# Mutations in a nanobody designed against a Balneolaceae cupin

The target is a cupin domain-containing protein from Balneolaceae.

Target sequence: MTVKEIKKQLESSKNPVAKAFHIGDHFKVLLFGFKKGMKLEDHKAHHPTKLLVIEGDVIYHQNKKDIRLKQHDEVDIPAEVAHSVGALEDSMILLTQG

Starting nanobody, numbered sequentially rather than by an antibody scheme: QVQLVESGGGLVQPGGSLRLSCAASGFTFYDDPNYSVGWFRQAPGQGLEAVAAINAFLGETYYADSVKGRFTISRDNSKNTLYLQMNSLRAEDTAVYYCAASSAPYLRYEDDVAYWGQGTLVTVSS

Folding the sequences together gives this model.
């Protein structure tokens, strides 16, 4: 119960909680959970990534631009480009890499 | 119990290179997307600075602006070991370098460190 486990761990975490949702030979699907105000600090992925907001409201930051993403919004994240994600509300995002 | 043991520090001339190693035991840093490991440094009279970090499960990296293009973080998962390749070293890179492990997915801050190594001294001097 990946989403339930993330929400349970968030009760005692000061950082976002990540769990692998589904891992194949050539792809990874991840879930990240946030309490309001938490963020994934600036980092970059080595593979193209797609982010989907399952619940909540986040700010996606790339190239000095901020893009607000609400529930069911999505964004493509290019490989090797630095980005960050901040939660405006308690949130859950799904990430696919591959 | 978790241990992080650094090695590879020493005296080197400006423009030189060193490779730091951090052998981890008591936990596995490459099989869970929640875990990140990295290197902090403390120069004489300064606070701790995050130098580089990796989420080995995701293969995602961070570098401080002061080291981008000169330092490379890497790992050997079969040895549960983290490396820092330091090239084009400068006098301002002189510091004690600490291996650090965290349950934050993207390590940046000393407050998020769960386990520290003992440190290894790097001196860059002519």

All structures and binding outcomes described here are computed, and none is measured.

## Contacts across the three CDRs

With N34→Y, L58→I and D111→F, predicted binding weakens sharply. In the starting design, binder N34 hydrogen-bonds to the backbone of target A18, binder L58 rests against target L30, and the backbone of binder D111 bonds to target K14. The variant cannot be placed reliably on the target. A bulky tyrosine may be unable to reproduce the short asparagine's bond, but the three effects cannot be separated. The starting design remains the baseline.

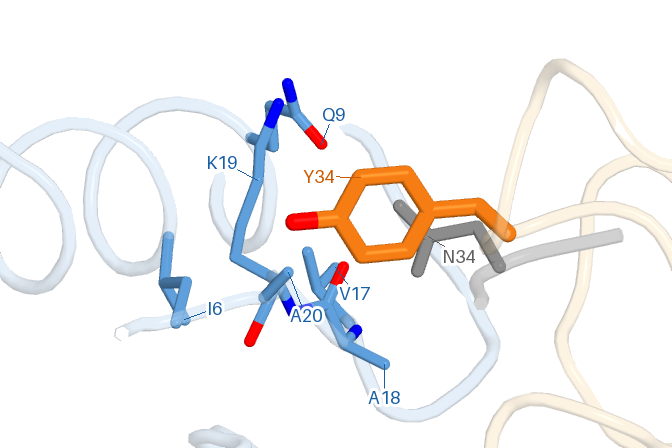
N34→Y overlaid on the earlier pose near target V17, A18 and K19, with the old side chain gray, the new one orange and target residues blue. Throughout, dashed lines are the polar contacts of just the one model drawn; the text goes by what most predictions agree on, which may be fewer bonds.

Introduced into the baseline, L58→N, G59→T and A104→G produce a large loss in predicted binding. Beforehand, binder L58 touches target L30, the backbone of binder G59 bonds to target H46, and binder A104 meets target N15. No dependable arrangement emerges afterward. A polar amide beside a leucine, or a branched residue replacing a flexible glycine, could each be costly.

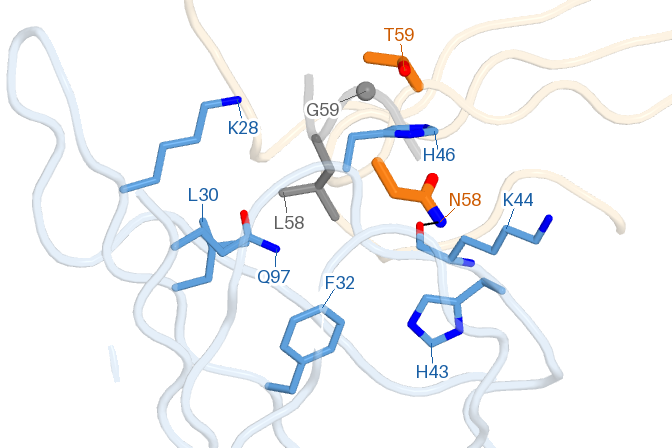
L58→N and G59→T near target L30, F32, H46 and Q97.

With A104→I alone, this binder is predicted to grip the target far worse. The small CDR3 alanine lies against target N15, whereas the isoleucine variant has no well-defined binding mode. The larger side chain presumably does not fit the loop as it stands here, and it is not kept.

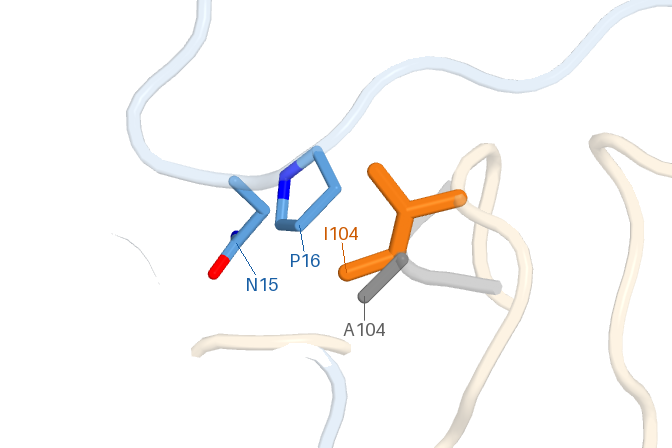
A104→I beside target N15 and P16.

## CDR2 and the target strands

Under L58→I, E60→I and D112→N, computed affinity for the target goes up. Binder I58 keeps the contact with target L30, reaches target F32 and makes a backbone hydrogen bond to target Q97. Binder I60 gives up the glutamate's bond to Q97 but lies along target H43 as well as K44 and A45. Binder N112 bonds to target N15, as the aspartate does.

Nearby, binder G59 now pairs backbone to backbone with target H46, while binder Y106 loses touch with target F32. Branched nonpolar side chains favor extended backbones and may suit these strands, although no single mutation can be credited. This variant becomes the baseline.

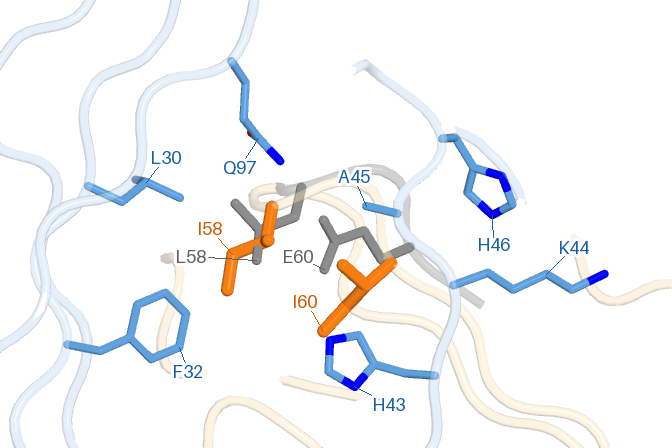
E60→I and L58→I among target L30, F32, H43, K44, A45 and Q97.

With I58→E, modelled binding weakens greatly. Binder I58 sits against target L30 and F32, and with glutamate there the complex is no longer predicted with confidence. The likely cause is the cost of removing water from a charged group on a nonpolar patch. Isoleucine stays.

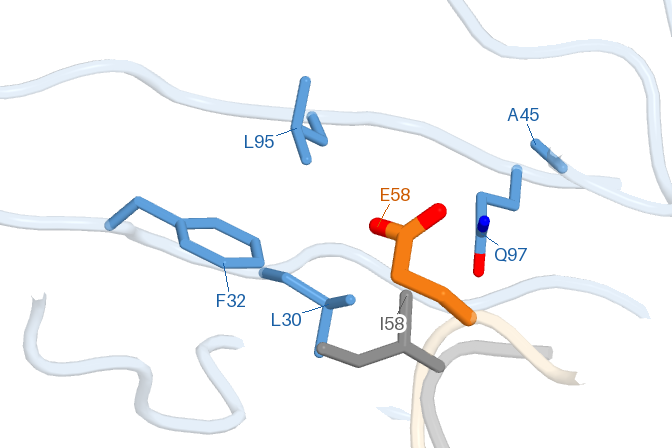
I58→E overlaid on the earlier pose near target L30, F32 and Q97.

Introduced into the baseline, P33→A, F57→M and I60→T produce a loss in predicted binding. Binder A33 retains target A18 but not K19. Binder M57 keeps the backbone bond to target K28 but lacks the ring's contacts with target A20, I23 and L30. Binder T60 touches the same residues as the isoleucine. Reduced nonpolar burial is a plausible explanation, and the variant is dropped.

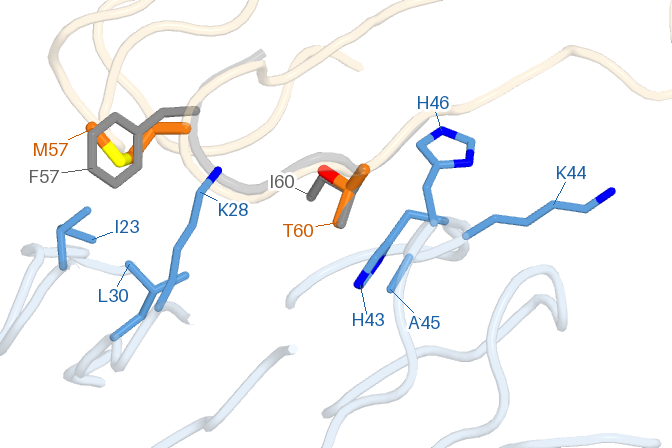
I60→T and F57→M with target I23, K28, L30 and H43 to H46.

## CDR3 around target N15 and E41

With A104→V and Y109→R, this binder is expected to grip the target about the same. Binder V104 meets target N15 just as alanine does, and binder R109 replaces the tyrosine's contact with target E41 by a salt bridge. Elsewhere, binder R108 gains a bond to the target D42 backbone, while binder D111 loses its bond to target K14. These changes may offset each other, and the baseline is unchanged.

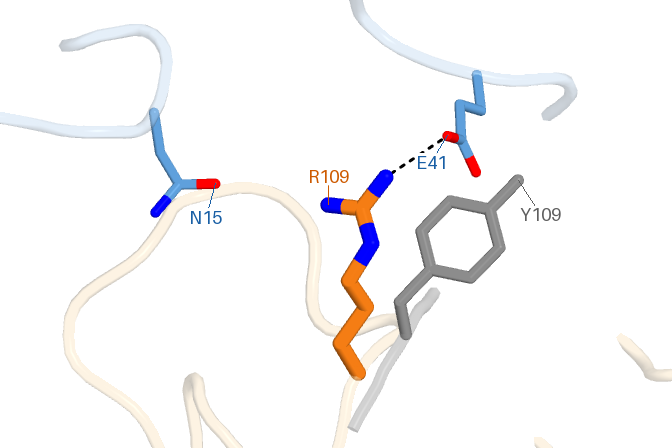
Y109→R with target E41 and N15.

Under Y106→L, predicted affinity goes up. The binder's tyrosine lies against target L40 and E41, whereas the leucine settles against target H43. A smaller side chain with no hydroxyl to satisfy may fit more easily, although the contacts alone do not explain the gain. L106 joins the baseline.

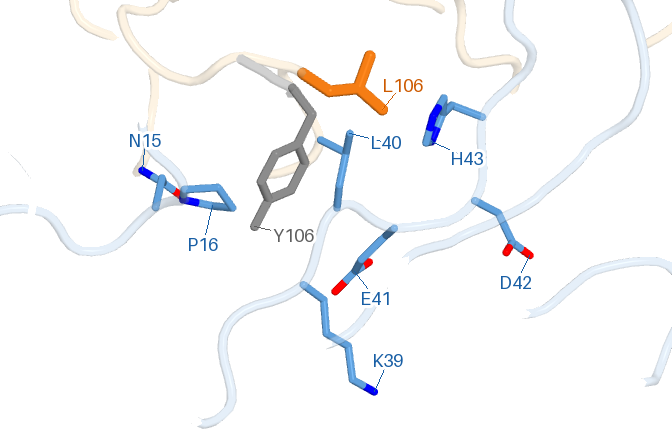
Y106→L beside target L40, E41, D42 and H43.

## The H46 edge and the nonpolar face of the target

With G59→D and P105→I, computed binding improves. Binder D59 preserves the backbone pairing with target H46, adds contact with target H46 and H47, and hydrogen-bonds to H47. Where binder P105 touches only target F32, I105 spans target P16, V17, A18, F32 and L40. A carboxylate suits the histidines and an aliphatic chain suits the nonpolar patch, so either mutation or both may contribute. Both are carried forward.

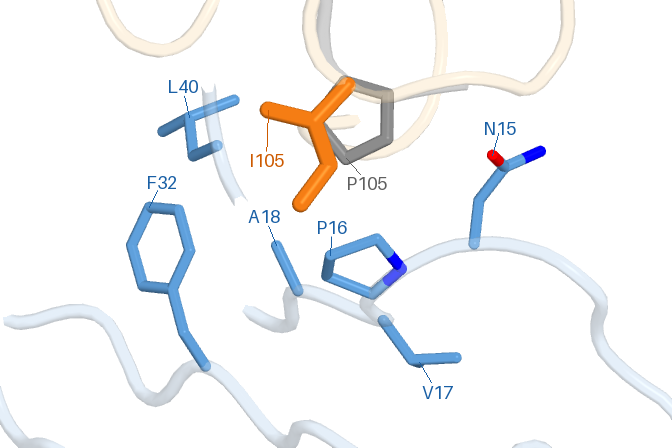
P105→I among target P16, V17, A18, F32 and L40.

Introduced into the baseline, D59→Y and T61→V produce a large loss in modelled binding. The backbone pairings of binder position 59 with target H46 and binder position 61 with target K44 persist, and the new side chains still touch the histidine region. What disappears is the hydrogen bonding from binder D59 to target H47 and from binder T61 to target H46. This suggests that the histidines favor polar partners over contact alone. The variant is set aside.

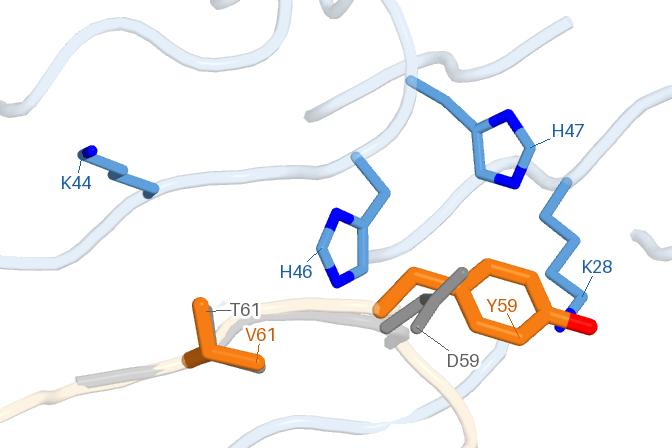
D59→Y and T61→V beside target K44, H46 and H47.

With D59→Q, I105→Y and R108→H, this binder's predicted grip on the target is much worse. Binder Q59 still bonds to target H47 but no longer leans on H46. Binder Y105 keeps target F32 and L40 and bonds to the target E41 backbone, yet leaves target P16, V17 and A18. Binder H108 retains the bond to the target D42 backbone but lacks the arginine's salt bridge to E41. Any of these losses could matter, and the baseline stands.

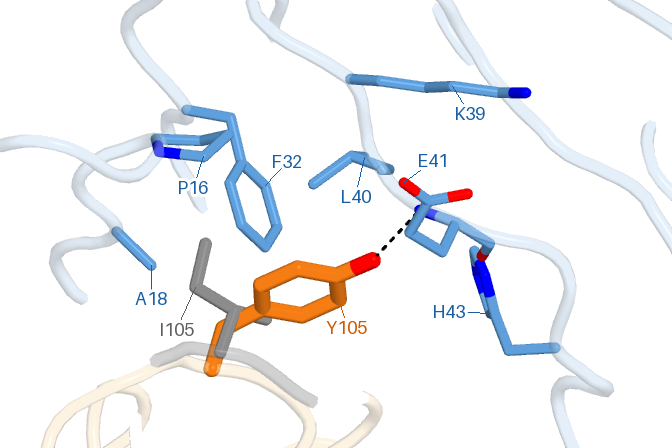
I105→Y near target P16, A18, F32, L40 and E41.

Under I105→R and Y109→H, expected affinity falls steeply. In the baseline, binder I105 covers the nonpolar patch and binder Y109 hydrogen-bonds to target E41. The variant's placement is too uncertain to assign new contacts. A charged group directed at target F32 and L40 is a likely liability, although the histidine may share responsibility. Neither mutation is retained.

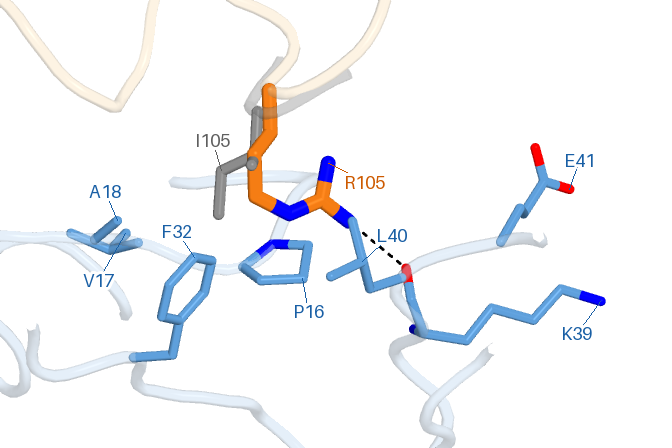
I105→R with target P16, V17, A18, F32 and L40.

With N34→I and I58→K, predicted binding weakens severely, and no reliable complex results. Isoleucine has no side-chain group to replace the bond from binder N34 to the target A18 backbone. Lysine brings a charge to the position facing target L30 and F32. Taken with the glutamate variant, this suggests that neither charge suits binder position 58, although the lysine is not tested alone. N34 and I58 remain.

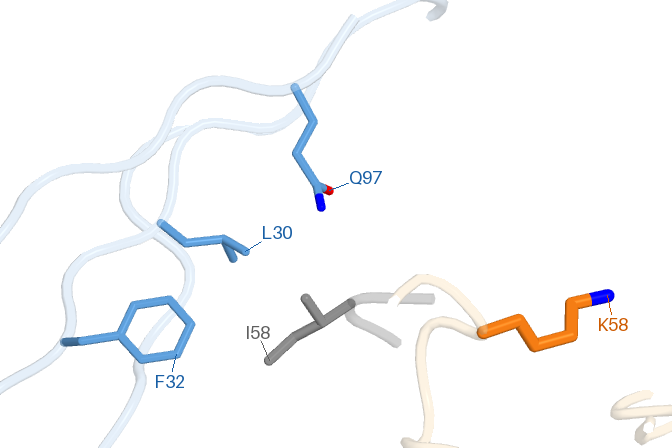
I58→K overlaid on the earlier pose beside target L30, F32 and Q97.

Introduced into the baseline, I105→V and L106→Y produce a large loss in computed binding. Of the patch covered by binder I105, the shorter valine reaches only target L40. Binder Y106 lies along target E41 to H43 and bonds to the backbones of E41 and D42, while binder R108 loses its own bond to D42. The new polar contacts apparently do not compensate. Because the variant also reverses the favorable Y106→L, the loss cannot be assigned to valine alone. Both mutations are discarded.

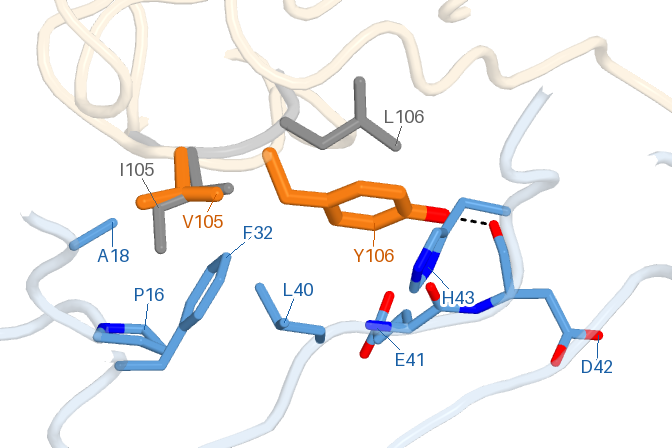
I105→V and L106→Y with target P16, A18, F32 and L40 to H43.

With F57→Q and T61→D, this binder is modelled to grip the target worse. Binder D61 reproduces the threonine's interactions with target K44 and H46. Binder Q57 holds the backbone bond to target K28 but loses target A20, I23 and L30, as methionine does. The recurring pattern points to the phenyl ring, although neither variant isolates it. The baseline does not change.

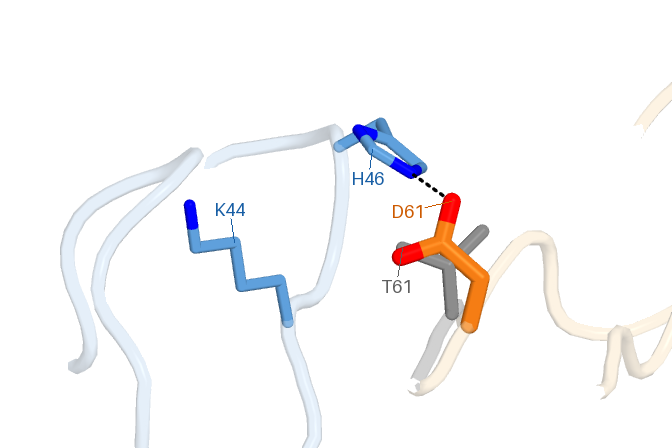
T61→D beside target K44 and H46.

## The target loop at N15

Under Y35→R and A104→I, predicted affinity rises. Binder position 35, in CDR1, makes no persistent target contact as either tyrosine or arginine. Binder A104 only grazes target N15 in this baseline, whereas I104 rests against it.

The same A104→I mutation is strongly unfavorable in the starting design. Its CDR3 neighbors have since changed from P105 and Y106 to I105 and L106, which may let the loop accommodate it, but an indirect effect of R35 is also possible. Both mutations enter the baseline.

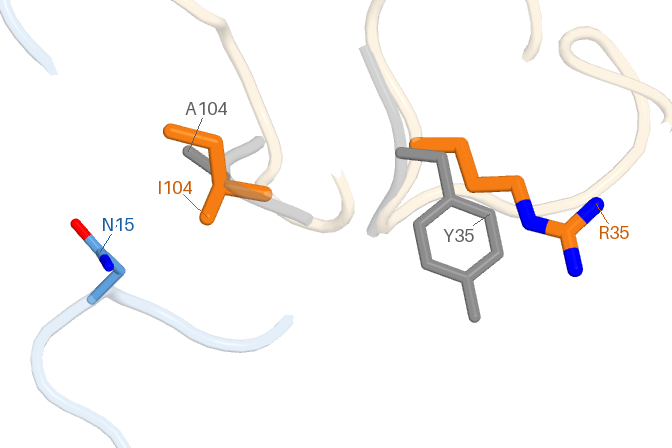
A104→I and Y35→R with target N15.

## CDR2 along target H43 to H46

With I58→P and I60→M, modelled binding weakens drastically. Binder I58 contacts target L30 and F32 and bonds through its backbone to target Q97, while binder I60 lies along target H43 to A45. The variant yields no trustworthy binding geometry. Proline restricts the backbone and lacks an amide hydrogen, so it may distort this segment, though methionine's share is unknown. Both isoleucines are kept.

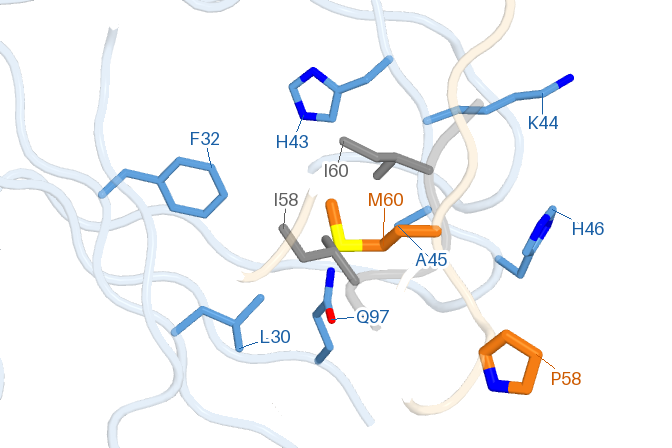
I60→M and I58→P near target L30, F32, H43 to H46 and Q97.

Introduced into the baseline, I60→Y and T61→K produce a large loss in predicted binding. Binder Y60 keeps target H43 and A45, leaves K44 and extends to target F32 and L40, while binder I58 loses its contact with F32. Binder K61 maintains the backbone pairing with target K44 but neither touches nor bonds to target H46. Crowding by the ring and loss of the threonine's bond are both plausible causes. The variant is not adopted.

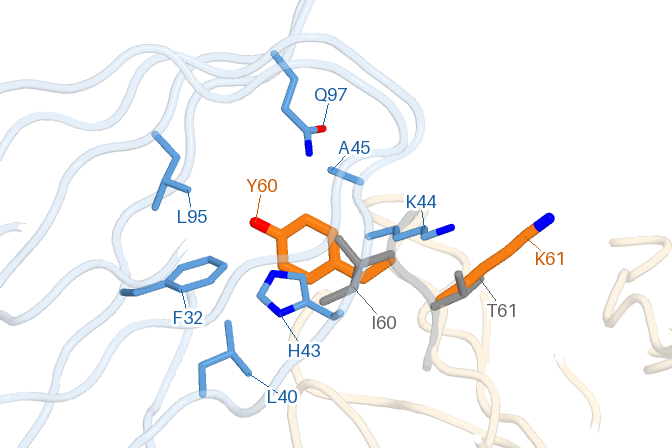
I60→Y and T61→K among target F32, L40, H43, K44 and A45.

## The interface as a whole

The best design overall carries Y35→R, L58→I, G59→D, E60→I, A104→I, P105→I, Y106→L and D112→N. It is predicted to bind far better than the starting nanobody, and its interface is modelled with confidence.

Final sequence: QVQLVESGGGLVQPGGSLRLSCAASGFTFYDDPNRSVGWFRQAPGQGLEAVAAINAFIDITYYADSVKGRFTISRDNSKNTLYLQMNSLRAEDTAVYYCAASSIILLRYEDNVAYWGQGTLVTVSS

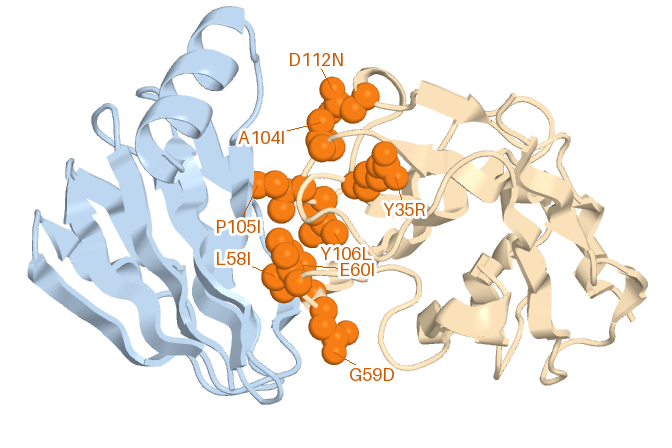
The final complex, with the target pale blue, the binder pale orange and side chains that differ from the start as orange spheres.

The predictions favor a binder that covers the target's nonpolar face with well-fitted hydrophobic side chains. Binder F57 meets target A20, I23 and L30, binder I58 meets target L30 and F32, and binder I105 spans target P16 to A18, F32 and L40. Aliphatic residues also suit binder positions 60 and 106, beside target H43. Isoleucine at binder position 104 is favored only in the later background, together with R35.

Around this core, the predictions favor specific polar partners. CDR2 pairs its backbone with target K44 and H46, and the short side chains of binder D59 and T61 bond to target H47 and H46. Binder N34 bonds to the target A18 backbone, and binder R108 and Y109 engage target E41.

The predictions disfavor charge or proline at binder position 58, loss of the ring at 57, and tyrosine at 59, 60 or 106. They also disfavor valine, tyrosine or arginine at 105, and side chains at 61 that give up the bond to target H46. Most of these preferences are inferred from combined mutations. The most direct are isoleucine over glutamate at binder position 58 and leucine over tyrosine at 106.